# Side-chain replacements in a minibinder against a cupin domain

The target was the Cupin 2 conserved barrel domain protein from Methanosphaerula palustris.

Target sequence: MIYDTATSPYIRVMDNSLLCELIHPGKTQDDIKIRYRLAHVFVLKGESTLPRLLKNSAEVYYMIRGQGLMHIDEQADSIDAGQAVVIPAGSVQFISNTGEKDLEFLAIVDPMWDKADEICIPCNR

Starting binder: QRKLNEEGLYGLYRFLKKNLNISDDDIYEIFKHIVAKKYPNASDEYIKSLAERLLKLTEKRYEREKRKAQ

In silico complex, binder last:
């Protein structure tokens, strides 16, 4: 099965990113035997995601284009195209677009993303 | 190694406040999660007390630095 960003919607999600969920094993009737969620994400020029954490899942970003500042707990590091970052379960995280173009990346959540696992600190007050 | 990175916490406070307009109440919750992860065996009361103290220290530094940058 081929999954395509041209035929799947981008939505503005709770953390302020534009996210296209490409593959979620819990949302398909096919037994695809992977346990992670794959999404394609934009953070527009001048924007940042909002602080959130996943209680039980790790997240991996792979940067396709642009320049960002990756915040994990009290640490912040620049991140560029071609780099990947692992965000441990339970860590507060957000990424800011620090470049002149939209920040574009893949986001993998393992085990697959579940709404009940996510805490977005300024979002659900 | 057990000690929280206080310079990093100030950087986090400053970014959340200046760039994202996050409230001090929400920054407090963020600090609690960070403290709890660093000290997984600490009591809830210790976590709350430390997060509150860190929030006050970073807020005071932010206001001092903001005044200098006028």
């Amino acid at each position: 099965m081929i999954y395509d960003t041209a035929t799947s919607p981008y939505i503005r999600v709770m953390d302020n990113s534009l996210l296209c969920e490409l593959i979620h094993p819990g949302k398909t009737q096919d037994d695809i035997k992977i346990r992670y969620r794959l999404a394609h994400v934009f953070v527009l020029k001048g924007e940042s995601t909002l602080p959130r954490l996943l209680k039980n899942s790790a997240e991996v970003y792979y940067m396709i284009r642009g320049q960002g500042l990756m915040h994990i707990d009290e640490q912040a590091d620049s991140i560029d195209a071609g780099q990947a970052v692992v965000i441990p379960a339970g860590s507060v995280q957000f990424i800011s677009n620090t470049g002149e173009k939209d920040l574009e990346f893949l986001a993998i959540v393992d085990p697959m993303w579940d709404k009940a696992d996510e805490i977005c600190i300024p979002c659900n007050r | 190694q057990r000690k929280l990175n206080e310079e990093g916490l100030y950087g986090l406070y400053r970014f959340l406040k200046k760039n994202l307009n996050i409230s001090d109440d929400d920054i407090y919750e963020i600090f609690k999660h960070i403290v709890a992860k660093k000290y997984p065996n600490a009591s809830d009361e210790y976590i709350k007390s430390l997060a509150e103290r860190l929030l006050k220290l970073t807020e005071k530094r932010y206001e001092r630095e903001k005044r200098k940058a006028q």

All structures and effects on binding were computed, not measured, with each outcome reflecting how a model judged its predicted interface.

## The two contact helices

The first step combined N5D, G8P, F15L and K37Y and gave a large predicted loss against its parent, the starting design. No reliable pose emerged. Binder Asn5 had packed against target Glu74, where aspartate might be repelled, and Lys37 had hydrogen-bonded to the backbone of target Ala89. Proline may also have distorted helix 1.

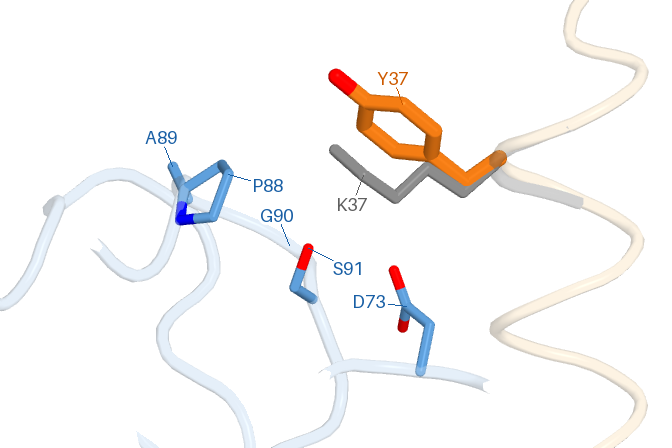
K37Y, laid onto the parent's pose near target Asp73, Ala89 and Ser91, with the old side chain gray, the new one orange and target residues blue. Here and below, any dashes link polar atoms that lie close in one sampled model; the text follows the consensus of the predictions, so the two can differ.

With L4I, L12K, F15W and D26E, the binder was predicted to bind worse. Lys12 added hydrogen bonds to target His71 and the Asp73 and Gln75 backbone, while Trp15 kept the phenylalanine's partners. Glu26 retained the salt bridge to target Arg125 but left Ile121, a possible cost.

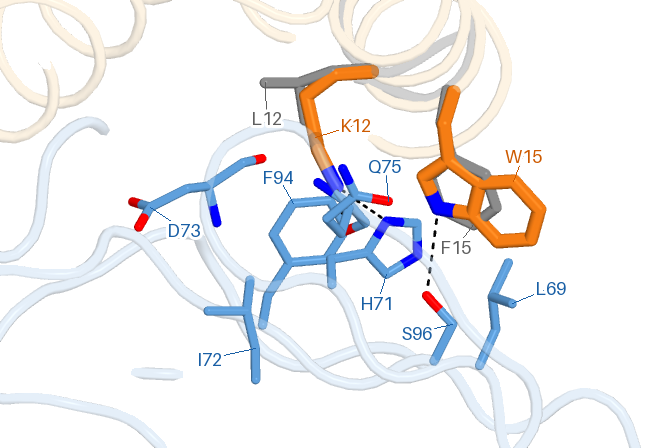
F15W and L12K beside target His71, Asp73, Gln75 and Phe94.

L9E, L16E, E29D and I34F brought a large predicted loss and no dependable pose. Binder Leu9 had rested on target Glu74 and Leu16 on target Phe94, so the glutamates probably put charge beside a like charge and an aromatic ring.

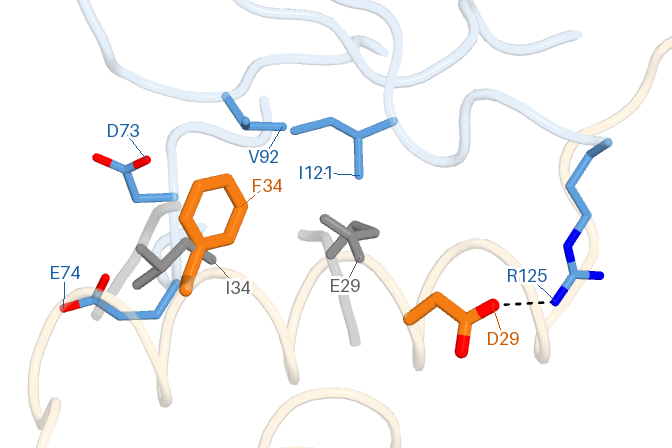
I34F and E29D with target Asp73, Val92 and Ile121.

The variant carrying L12K, F15L, I30L and K38P was predicted to bind far worse and could not be placed confidently. Proline removed the side chain that had formed a salt bridge with target Glu74 and may have disrupted helix 2.

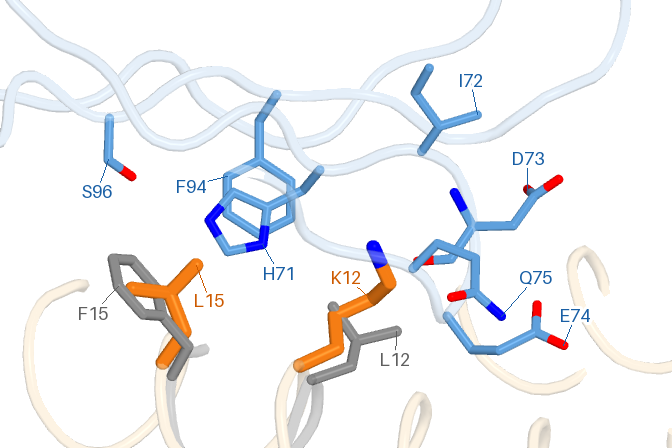
F15L and L12K, laid onto the parent's pose near target His71 and Phe94.

A large predicted loss followed G8T, F15L, L20M and H33E. Binder Thr8, Met20 and Glu33 reached target Glu74, Leu50 and Val92, respectively. However, Leu15 lost target Ser96, Asn5 and Leu9 left target Glu74, and Ile30 left target Val92, suggesting that the new contacts came at the expense of existing packing.

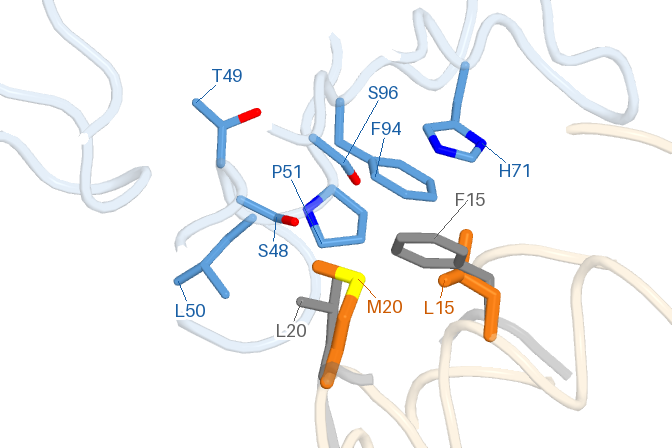
L20M and F15L near target Leu50, His71 and Phe94.

D26T with I34V produced a predicted loss. Val34 still touched target Asp73, and Thr26 still packed against target Ile121 and Pro122. The neutral threonine could not keep the salt bridge to target Arg125, a plausible cause.

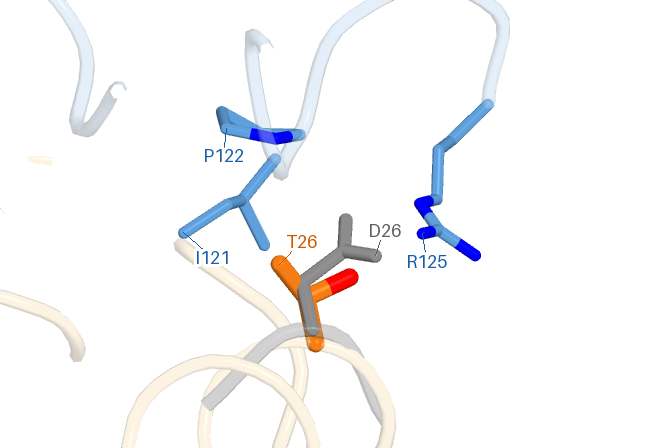
D26T beside target Ile121, Pro122 and Arg125.

## Around target His71, Phe94 and Ile121

Pairing N5H with L12K gave a binder predicted to bind worse. His5 made no lasting contact. Lys12 again hydrogen-bonded to target His71 and the nearby backbone, but both it and binder Leu20 came away from target Phe94. The polar contacts apparently did not repay the lost hydrophobic cover.

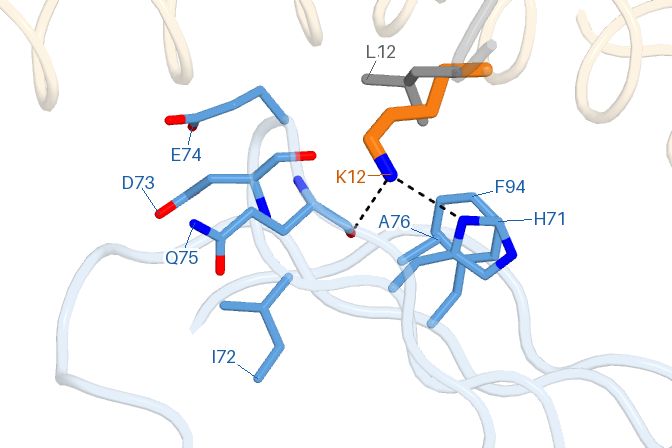
L12K among target His71, Asp73, Gln75 and Phe94.

L12H and F15Y also yielded a predicted loss. His12 hydrogen-bonded to target His71 and the Asp73 backbone, and Tyr15 to target Ser96. Once more, binder positions 12 and 20 lost target Phe94 and Ile30 lost target Val92, consistent with nonpolar packing mattering more here.

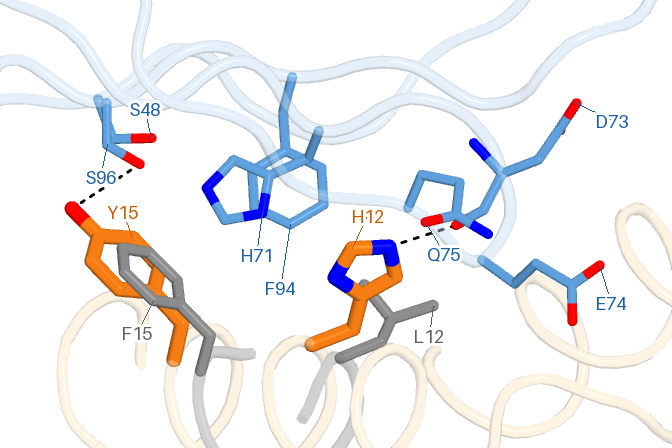
F15Y and L12H near target His71, Phe94 and Ser96.

For I22L with I30F, the predicted loss was large and the pose unresolved. Binder Ile22 had touched target Pro122, while Ile30 had sat against target Pro51, Val92 and Ile121. A phenyl ring may have been too bulky for that space.

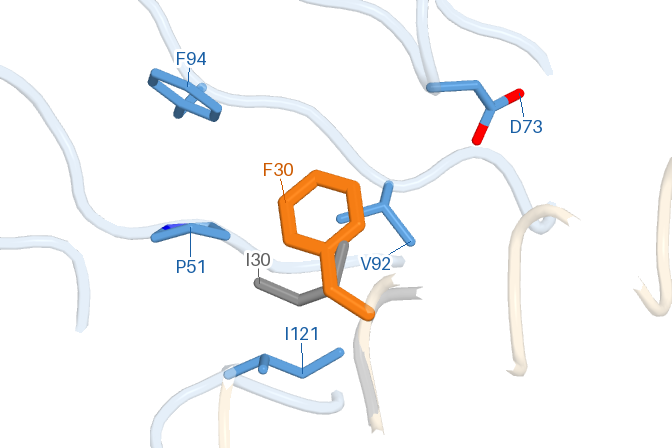
I30F with target Pro51, Val92 and Ile121.

The step combining F15L and E29V was predicted to bind worse. Val29 packed more fully against target Ile121 than the glutamate had. Leu15, however, only grazed target His71, giving up the ring's contacts with target Phe94 and Ser96.

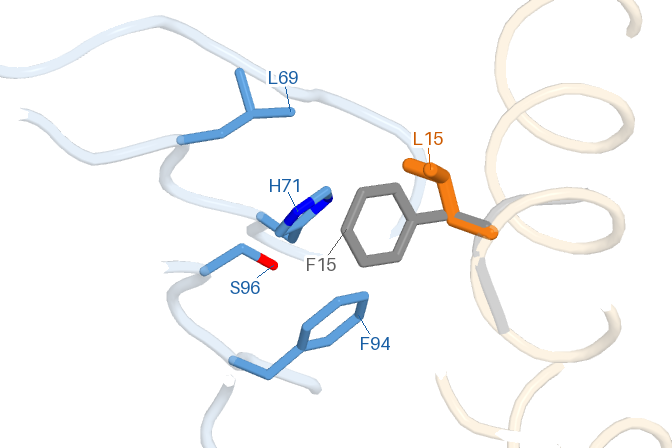
F15L near target His71, Phe94 and Ser96.

## The charged contacts and neighboring packing

L9M, K37R, K38R and Y46E together gave a predicted gain, and this variant became the parent. Arg37 kept the hydrogen bond to the backbone of target Ala89 and added a salt bridge to Asp73, a hydrogen bond to Ser91 and packing on Gly90. Arginine's broad, charged tip can engage several partners at once, which may explain the gain, although no variant isolated it. Met9 and Arg38 preserved the contacts with target Glu74, and Glu46 stayed off the interface.

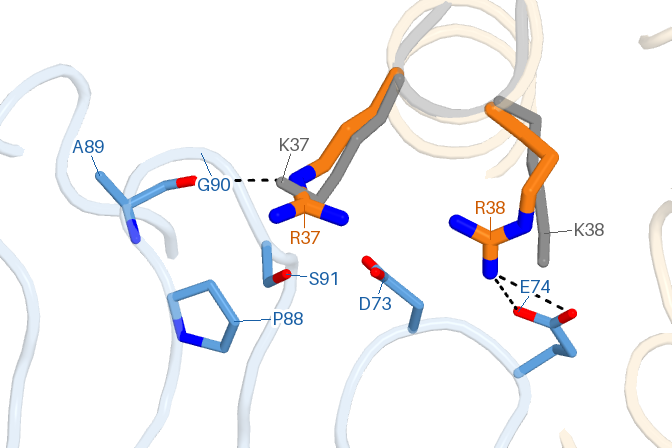
K37R and K38R beside target Asp73, Glu74, Ala89 and Ser91.

Against this parent, D26E with E29Y gave a predicted loss. Tyr29 settled against target Ile121, but Glu26 again left that residue while keeping its salt bridge to target Arg125. The shorter aspartate seemed better suited to providing both charge pairing and packing.

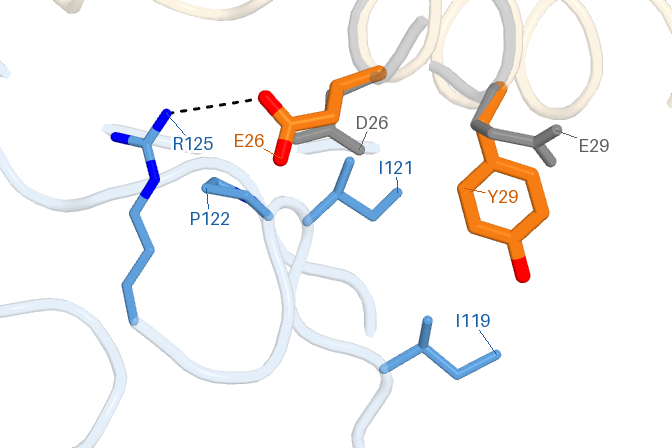
D26E and E29Y near target Ile121, Pro122 and Arg125.

F15Y and R37I were predicted to make binding far worse, leaving no credible pose. Isoleucine could not reproduce the arginine's polar bonds to target Asp73, Ala89 and Ser91. The tyrosine, also present in an earlier predicted loss, may have contributed.

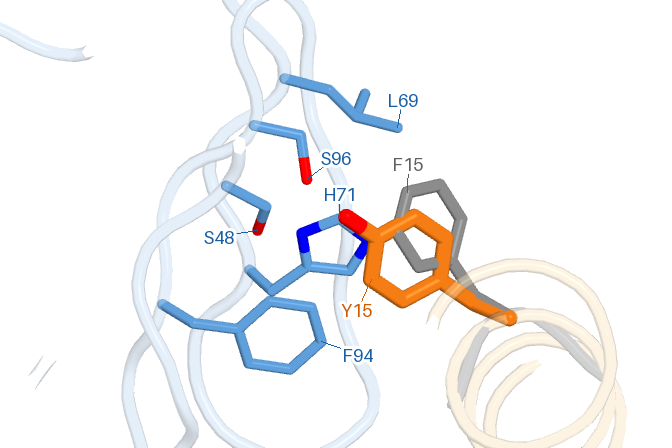
F15Y, laid onto the parent's pose near target His71, Phe94 and Ser96.

## The hydrophobic face and its margins

G8L, L12A, F15M and R38F resulted in a large predicted loss. Ala12 no longer reached target Phe94, and Met15 kept target His71 and Phe94 but lost Leu69 and Ser96. Leu8 and Phe38 lay against target Glu74, probably a poor substitute for the arginine's salt bridge and the backbone hydrogen bond lost from binder Asn5.

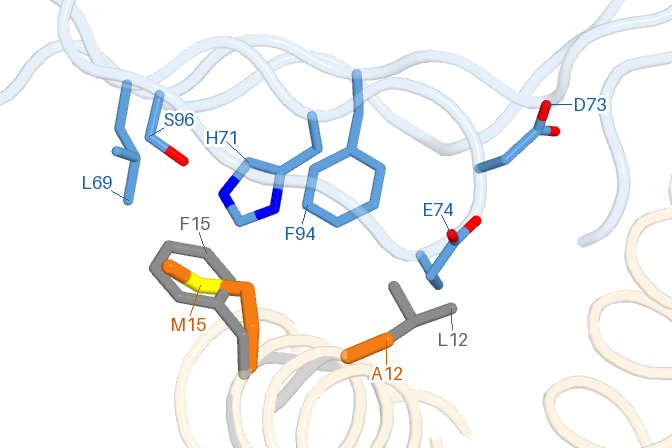
F15M and L12A near target Leu69, His71 and Phe94.

With L4A, N5H, L12I and D26T, the design was predicted to bind far worse. Thr26 again lacked the salt bridge to target Arg125, and His5 lost the backbone hydrogen bond to target Glu74. Ile12 touched target Glu74 instead of Phe94, which binder Leu20 also left, suggesting that side-chain shape mattered as well as hydrophobicity.

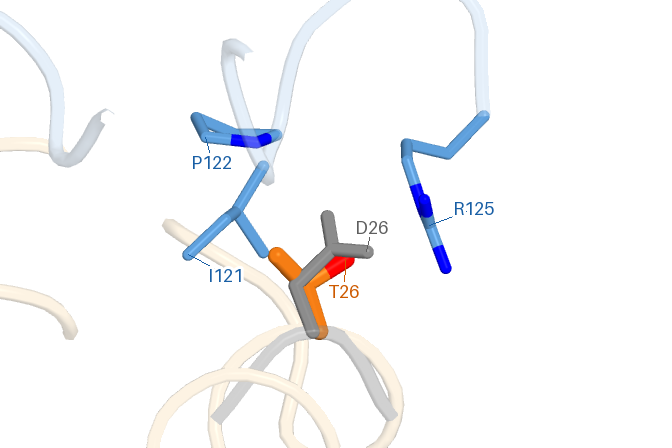
D26T with target Ile121, Pro122 and Arg125.

F15A with I30V delivered a predicted gain and was carried forward. Ala15 kept only target Phe94, giving up Leu69, His71 and Ser96, whereas Val30 retained target Pro51, Val92 and Ile121. Binder Leu16 and Ile22 gained contact with target Pro51, so smaller side chains may have let the helices settle closer there. The two effects were not separated, and the contacts did not fully explain why this pair fared better than variants with Leu15.

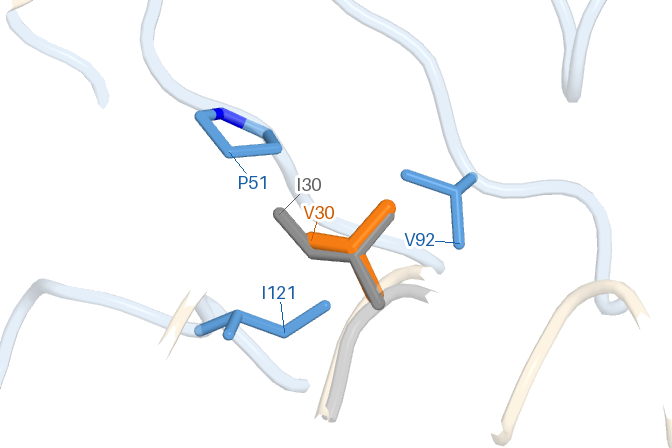
I30V against target Pro51, Val92 and Ile121.

## The complete interface

The best design overall carried L9M, F15A, I30V, K37R, K38R and Y46E. It was predicted to bind far better than the starting design, with a confidently modelled interface.

Final binder: QRKLNEEGMYGLYRALKKNLNISDDDIYEVFKHIVARRYPNASDEEIKSLAERLLKLTEKRYEREKRKAQ

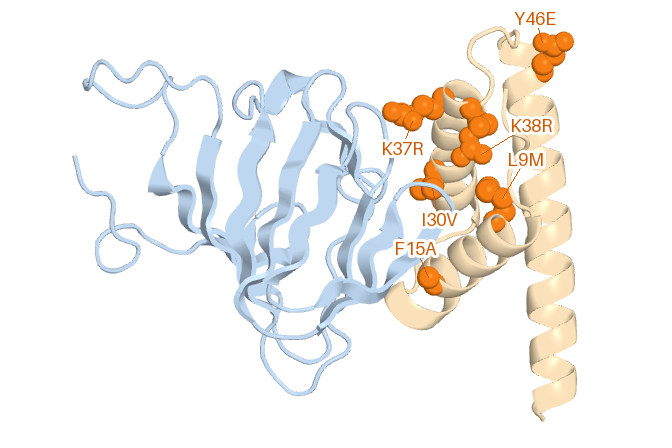
The final complex, with the target pale blue, the binder pale orange and side chains that differ from the start as orange spheres.

The predictions favored a close-fitting hydrophobic center. Binder Leu12, Ala15, Leu16 and Leu20 covered target Phe94, while Leu16, Ile22 and Val30 met target Pro51. Binder His33 and Ile34 extended the packing to target Leu53 and Val92. An aromatic ring was dispensable at binder position 15, where alanine was favored together with valine at 30.

At the margins, the predictions favored complementary charges: binder Asp26 for target Arg125, Arg37 for target Asp73 and the Ala89–Ser91 loop, and Arg38 for target Glu74, which binder Asn5 and Met9 also touched.

Because replacements always came in groups, the features to avoid are inferences. The predictions disfavored designs that put polar residues at binder positions 12 or 16, bulk at 30 or proline in the contact helices, and those that lengthened Asp26 or removed the charge at 26, 37 or 38.